# Strand-edge recognition of a GNAT acetyltransferase by a minibinder

The target was a Streptomycetaceae protein, or possibly one domain of it, from the GNAT family of acetyltransferases. The site comprised an exposed β-strand, the hairpin turn following it and a neighbouring helix. The binder was a miniprotein of 91 residues.

Target sequence: MSDSSPTPEPRISVLPHPAEAERISVCIDGREVGHLLLYYMTNDQHSEPCTFCEDWFVEEQYRKQGIGELLAREAIRKSREHGCYKVIANSRFGRDHVHRLLEACGYTKHGYEFRVDAGPAAP

Starting binder sequence: GLELESIDSHAFNGPDSAAVVLDFRLPDGRSQRLILIRNLRDGPASDEELREILRRSLRALGLLDDATDADLDEYVAAVKREIARVRAEAS

Modelled complex:
């Protein structure tokens, strides 16, 4: 039964939608030196989930020791194990080393990330 | 407890290090992956050294309270075997 209105006003419904997340942690001598969060998201366009990579972190003193590449490759491996059809990783403009690292791991530049800050405005 | 679902390993930075990949099943059903990097030039680790590394790693992840002493014994044995496998393959 459709509800028909003489004035076509949009309706907004907000319903919770589940997502799963996993953490990959890299430790040296009992100290976490890098990590990555993988969020597995669903959408109506695909039966398989997709992965969104968040909170990439490698401690500065351990950079250039292959940990970033390890995390980027593990994101792909874990996503395949989870049955995901794609993996999304974002990087800001100007981060050429990160861009080359991701491309070396099989990622391709696909589109622009757009950002707006959602926090409270200053008084 | 904290169940070790799987463990694997591979060389990391060529022959210099081993990456040991531990997959844990948390009591609430979630999974967490811990990757331990061991510098192979440090020589064979004692059980007590590996136990302390594992304890510190799990503490950093907020998982130490979920692991019993018997769990830690199991993890130590598994990690020790994986490091030895990577070392043998590098020689």

All structures and binding effects described here came from computation, not from measurement.

At the start, the binder's third strand paired with the target's strand from Arg23 to Cys27. Its first strand reached the target's helix around Leu70, and its first helix lay by the turn at Asp29 and Gly30. In each trial a script made changes to the working design, the best found so far. Below, changed residues belong to the binder, and the partners they touch belong to the target.

## Trial 1: F12H + R33A + S57L

Phe12 rested on Gly66, Ile67 and Leu70, Arg33 formed salt bridges with Glu74 and Glu81, and Ser57 touched Cys27. Upon these changes, the complex was predicted to form less readily.

His12 gained a hydrogen bond to the Gln65 backbone but lost Ile67, while Leu57 extended to Gly30 and Arg31. Ala33 gave up the salt bridges and a backbone bond to Arg23, losses that may have outweighed the gains.

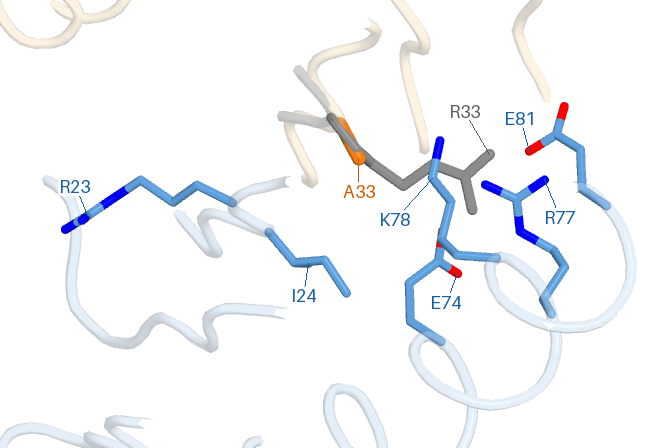
R33A near target Arg23, Ile24, Glu74 and Glu81, with the old side chain in gray, the new one in orange and target residues in blue. The close-ups each come from a single predicted structure, whose polar contacts are dashed; some don't hold up in repeat predictions, and the text doesn't count them.

## Trial 2: Q32E + S57P

Gln32 lay against Arg23, and Ser57 against Cys27. There was reason to expect that these changes made binding much weaker.

No reliable arrangement of the complex emerged. Proline lacks the amide hydrogen that a helix needs, so Pro57 may have distorted the binder, though Glu32 could also have contributed.

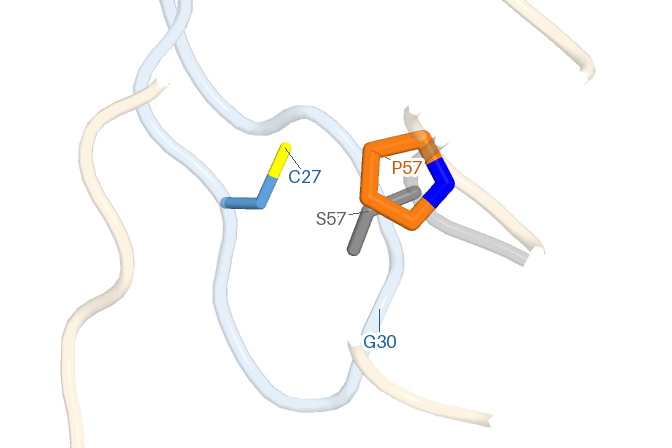
S57P beside target Cys27 and Gly30.

## Trial 3: L34E + L36I

Leu34 sat on Cys27, which Leu36 only grazed. In predicted binding, the working design held a large advantage over this variant.

The variant could not be placed with confidence. Putting a carboxylate into a nonpolar contact carries a cost in lost hydration, which makes Glu34 the likelier cause.

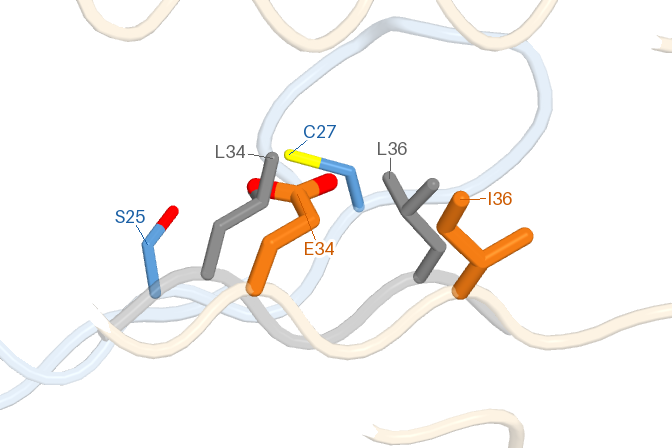
L34E and L36I near target Ser25 and Cys27.

## Trial 4: F12V + V21I + Q32H

Phe12 covered Gly66, Ile67 and Leu70, Val21 had no lasting partner, and Gln32 touched Arg23. The modelled variant looked like a far worse binder than the working design.

Its position on the target was uncertain. Valine may have been too short to replace the aromatic ring, but its effect was not isolated.

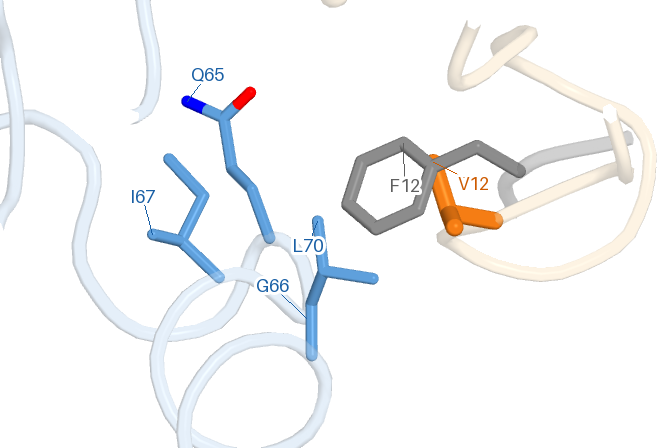
F12V beside target Gly66, Ile67 and Leu70.

## Trial 5: F12K + I35P

Phe12 leaned on the target's helix. Ile35 made backbone hydrogen bonds with Ser25 and Cys27, and its side chain lay among Ile24, Val26, Leu70 and Glu74. After both changes, the complex was predicted to form far less readily.

No dependable structure resulted. Proline cannot donate a backbone hydrogen bond and probably interrupted the strand pairing, while lysine brought charge to a nonpolar patch.

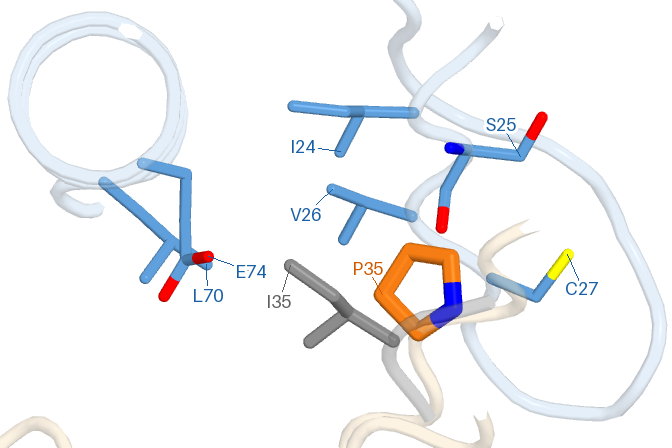
I35P, laid onto the earlier design's pose, with target Ile24 to Cys27, Leu70 and Glu74.

## Trial 6: F12S + I37M

Phe12 touched Gly66, Ile67 and Leu70, while Ile37 met Val26 and Ile28 and bonded to the Cys27 backbone. These changes were expected to weaken binding greatly.

The binding mode was unresolved. Serine offers little nonpolar surface, and methionine is more flexible than the strand-favoring isoleucine, so either could have loosened the fit.

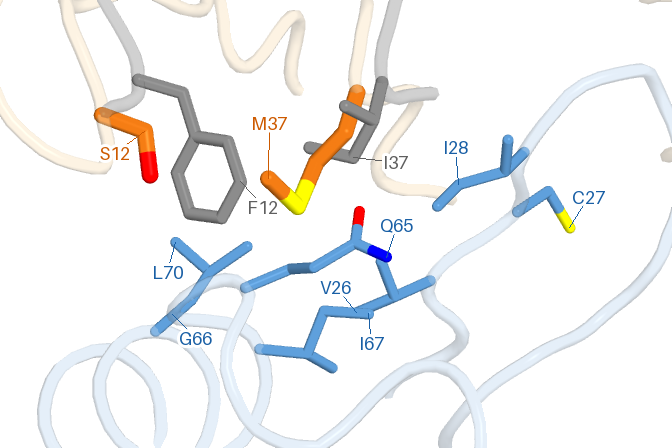
I37M and F12S with target Val26, Ile28, Ile67 and Leu70.

## Trial 7: N13H + I37V + R56L

Asn13 and Arg56 hydrogen-bonded to the backbones of Gln65 and Asp29, respectively, and Ile37 spanned Val26 and Ile28. Between variant and working design, the predicted advantage went to the working design.

His13 preserved its bond, whereas Leu56 touched only Gly30. Val37, one carbon shorter than isoleucine, retained Ile28 but lost Val26, and this poorer filling was a plausible cause.

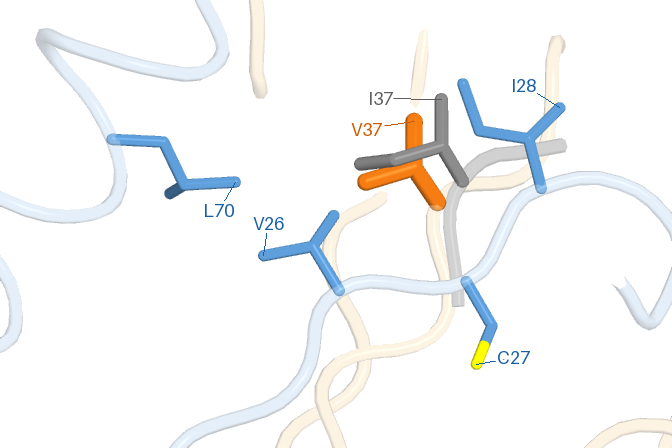
I37V near target Val26, Cys27, Ile28 and Leu70.

## Trial 8: F12V + I35T + L61I

Phe12 and Ile35 shared Leu70 as a partner, and Leu61 touched Ser25. By prediction, the variant looked like a much poorer binder.

No trustworthy complex was obtained. Threonine keeps isoleucine's branching but is smaller and carries a hydroxyl, so together with Val12 it probably left the hydrophobic surface poorly covered.

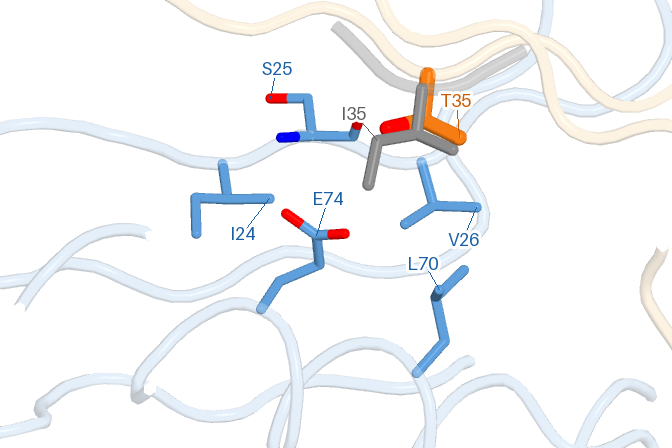
I35T, superposed on the earlier design's pose, with target Ile24, Val26, Leu70 and Glu74.

## Trial 9: F12Y + I35R + L61I

The same positions were changed: Phe12 on the target's helix, Ile35 between that helix and the strand, and Leu61 at Ser25. Upon these substitutions, the modelled complex formed much less readily.

Its geometry remained in doubt. Tyrosine preserved a ring, so suspicion fell mainly on arginine, whose charge suits Ile24, Val26 and Leu70 poorly despite the nearby Glu74.

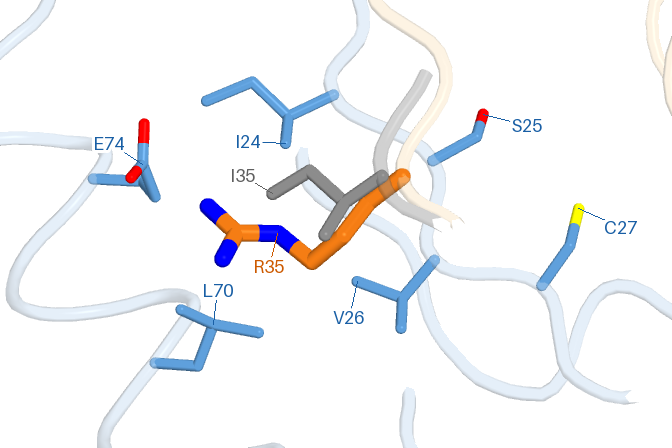
I35R, laid onto the earlier design's pose, among target Ile24, Val26, Leu70 and Glu74.

## Trial 10: L36Q + I53V

Leu36 brushed Cys27, and Ile53 rested on Asp29. There was reason to expect far weaker binding from these changes.

Gln36 still brushed Cys27, and Val53 only skimmed Asp29 and Gly30. Such small differences hardly explained so large an effect; the binder's own packing may have suffered.

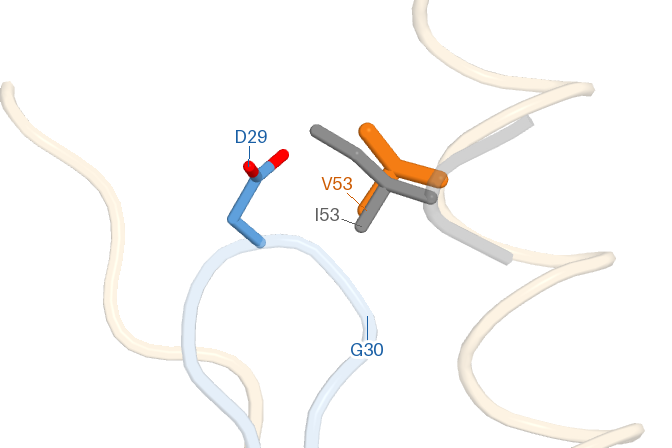
I53V beside target Asp29 and Gly30.

## Trial 11: Q32H + R56G

Gln32 touched Arg23, while Arg56 lay on Gly30 and bonded to the Asp29 backbone. In predicted binding, the variant had the advantage, and it became the working design.

His32 kept Arg23 and added a hydrogen bond to Ser25, and the binder's Arg33 gained contact with the target's Lys78. Gly56 scarcely reached Gly30. The new bond may have helped, although Q32H had also appeared in the unfavorable trial 4, and neither change was tested alone.

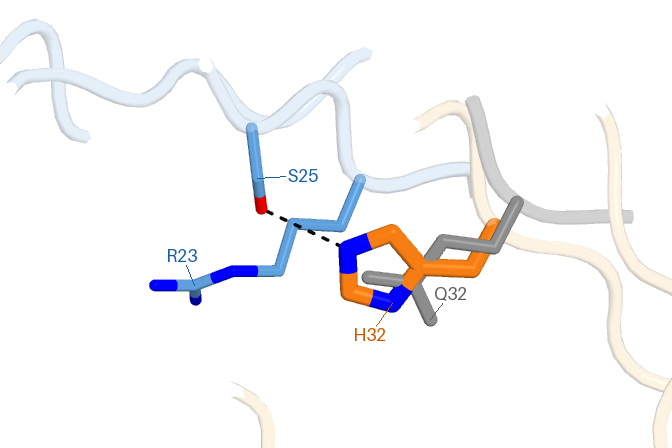
Q32H beside target Arg23 and Ser25.

## Trial 12: H10M + D42K

His10 lightly touched Leu70 and Glu74, and Asp42 had no steady partner. The modelled variant looked like a worse binder than the working design.

Met10 made only glancing contacts, now including Arg77, and Lys42 formed a salt bridge with Asp29. These contacts did not explain the decline, though exposed salt bridges often contribute little because water competes for both charges.

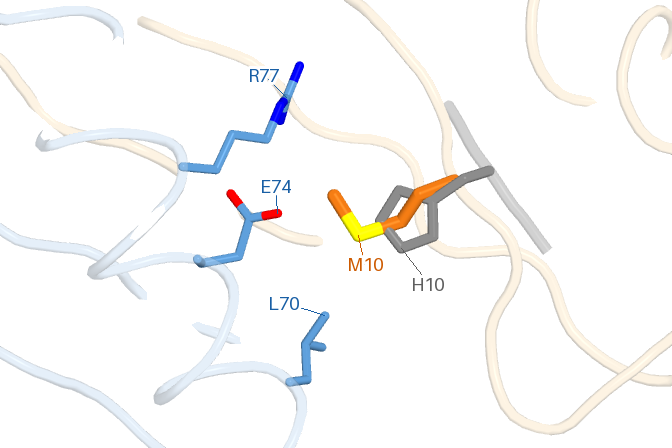
H10M near target Leu70, Glu74 and Arg77.

## Trial 13: S31K + A60S + L61I

Ser31 grazed Glu22 and Arg23, Ala60 grazed Glu32, and Leu61 lay on Ser25 and Glu32. Upon these changes, the complex was predicted to form more readily, and all were carried into the working design.

Lys31 settled against Glu22, while Ser60 met Arg31 and Glu32 and hydrogen-bonded to the Glu32 backbone. Ile61 retained only Glu32. Closer polar contacts at both ends of the target's hairpin probably helped, but the credit could not be divided.

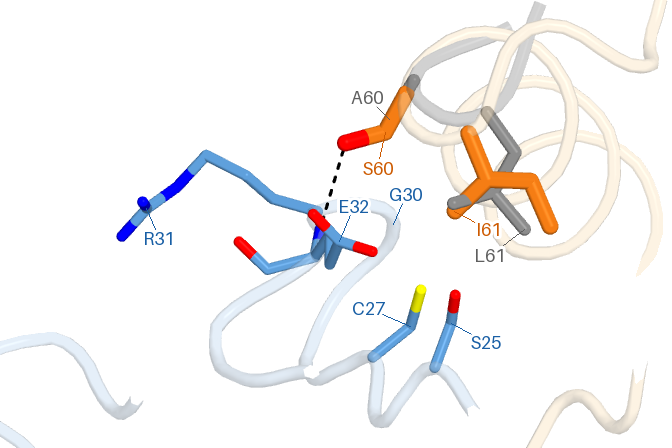
L61I and A60S with target Ser25, Arg31 and Glu32.

## Trial 14: R38M + E89M

Neither Arg38 nor Glu89 was in sustained contact with the target. The changes were expected to make binding neither appreciably stronger nor weaker, and they were not kept.

Neither methionine found a partner, consistent with both positions lying outside the interface.

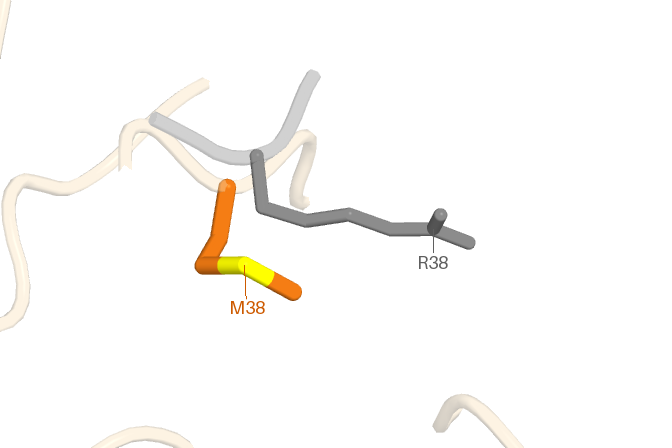
R38M, with no target residue close enough to be drawn.

## Trial 15: R33M + I35R + I61V

Arg33 bridged to Glu74 and Glu81, Ile35 lay among Ile24, Val26, Leu70 and Glu74, and Ile61 touched Glu32. The predicted comparison favored the working design by a wide margin.

The strand pairing survived and Val61 kept Glu32, but Met33 lost the salt bridges, and Arg35 lost Ile24 and Glu74. The binder's Phe12 and Asn13 also left the target's Gly66 and Gln65. Backbone pairing apparently could not compensate for mismatched side chains.

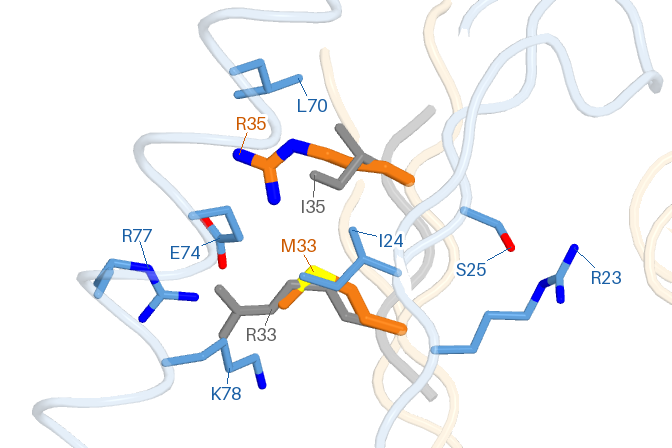
R33M and I35R with target Ile24, Leu70, Glu74 and Lys78.

## Trial 16: L26K + D65E

Leu26, in the binder's second strand, and Asp65, in a loop, had no regular target partners. The modelled variant looked like neither a better nor a worse binder, and the working design stood.

Both replacements likewise stayed clear of the target, which probably accounted for the tie.

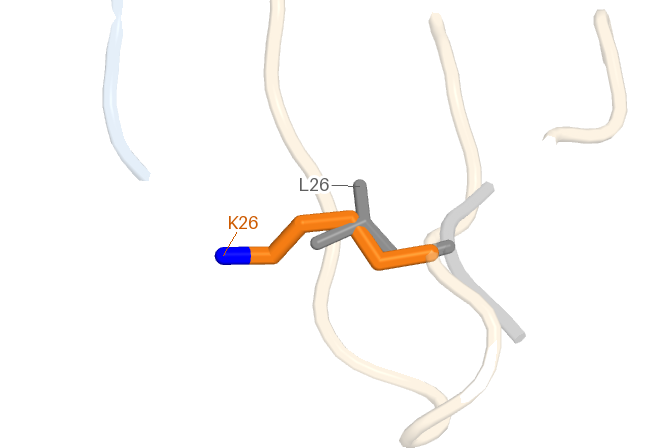
L26K, with no target residue within drawing range.

## Trial 17: I37H + I53V

Ile37 covered Val26 and Ile28, while Ile53 by now only skimmed Gly30. With these changes, the complex was predicted to form far less readily.

His37 kept its backbone bond and Ile28 but lost Val26, and the binder's Ile35 slipped off the target's Leu70. A flat, polar ring probably fitted poorly here. Val53 still skimmed Gly30, yet it had also figured in trial 10 and may have shared responsibility.

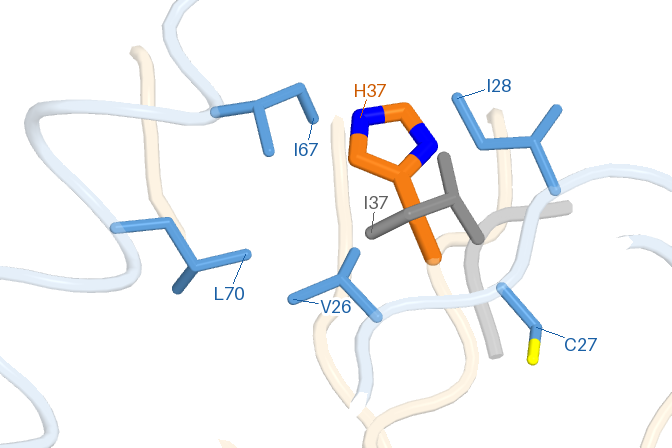
I37H among target Val26, Ile28, Ile67 and Leu70.

## Trial 18: N13S + I35L + G56L

Asn13 bonded to the Gln65 backbone, Ile35 filled the space between strand and helix, and Gly56 barely reached Gly30. There was reason to expect about the same binding after these changes, which were not adopted.

Ser13 lost the bond, and Leu56 rested on Gly30. Leu35 kept its partners except Ile24, while the binder's His10 gained hydrogen bonds to the target's Glu74 and Arg77. Leucine seemed an adequate hydrophobic substitute, though gains and losses may have cancelled.

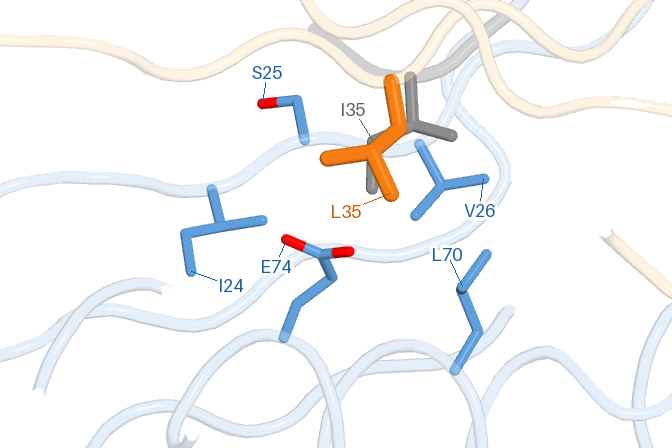
I35L among target Ile24, Val26, Leu70 and Glu74.

## Trial 19: L34N + S60N

Leu34 sat on Cys27, while Ser60 touched Arg31 and Glu32 and bonded to the latter's backbone. In predicted binding, the advantage lay heavily with the working design.

Asn34 only brushed Ser25 and Cys27, and Asn60 bonded to the Gly30 backbone instead. The binder's His32 lost its bond to Ser25, and its Ile61 left Glu32. As in trial 3, a polar residue at position 34 may have undermined the packing around Cys27.

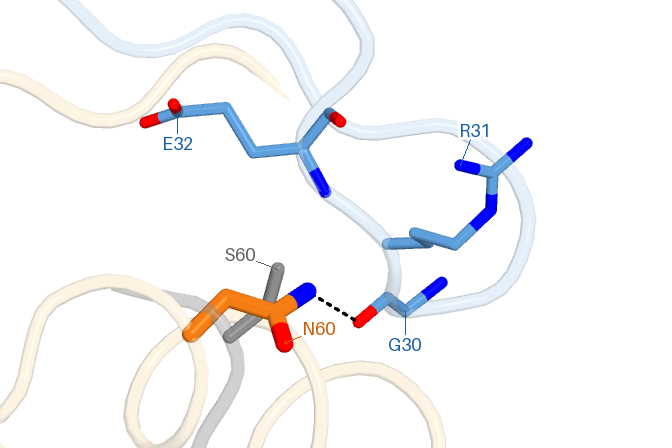
S60N beside target Gly30, Arg31 and Glu32.

## The resulting design

The best design overall came from trial 13 and carried S31K + Q32H + R56G + A60S + L61I. It was predicted to bind far better than the starting design, with a confidently modelled interface.

Final binder sequence: GLELESIDSHAFNGPDSAAVVLDFRLPDGRKHRLILIRNLRDGPASDEELREILRGSLRSIGLLDDATDADLDEYVAAVKREIARVRAEAS

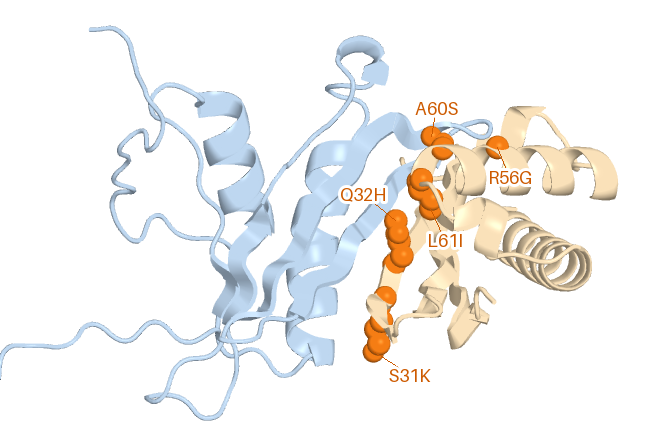
The whole final complex, with the target in pale blue, the binder in pale orange and side chains that differ from the start as orange spheres.

## What the target favored

The predictions favored an unbroken binder strand, paired through positions 33, 35 and 37 with the target's Arg23, Ser25 and Cys27. Its side chains were best matched by arginine at 33, facing Glu74 and Glu81, isoleucine or possibly leucine at 35, and isoleucine at 37. Phenylalanine at binder position 12 extended the hydrophobic cover over the target's Leu70, and leucine at 34 covered Cys27 on the strand's other face.

At the margins, the favored binder residues were Lys31 against the target's Glu22, His32 bonding to Ser25, and Ser60 with Ile61 against Glu32. Arginine at 56 appeared dispensable, and changes away from the interface brought no predicted gain.

The predictions argued against proline in the pairing strand or adjoining helix, polar or charged residues at binder positions 34, 35 and 37, shortening Ile37 or Ile53, and replacing Phe12 or Arg33. Because every trial combined changes, each of these preferences remained an inference.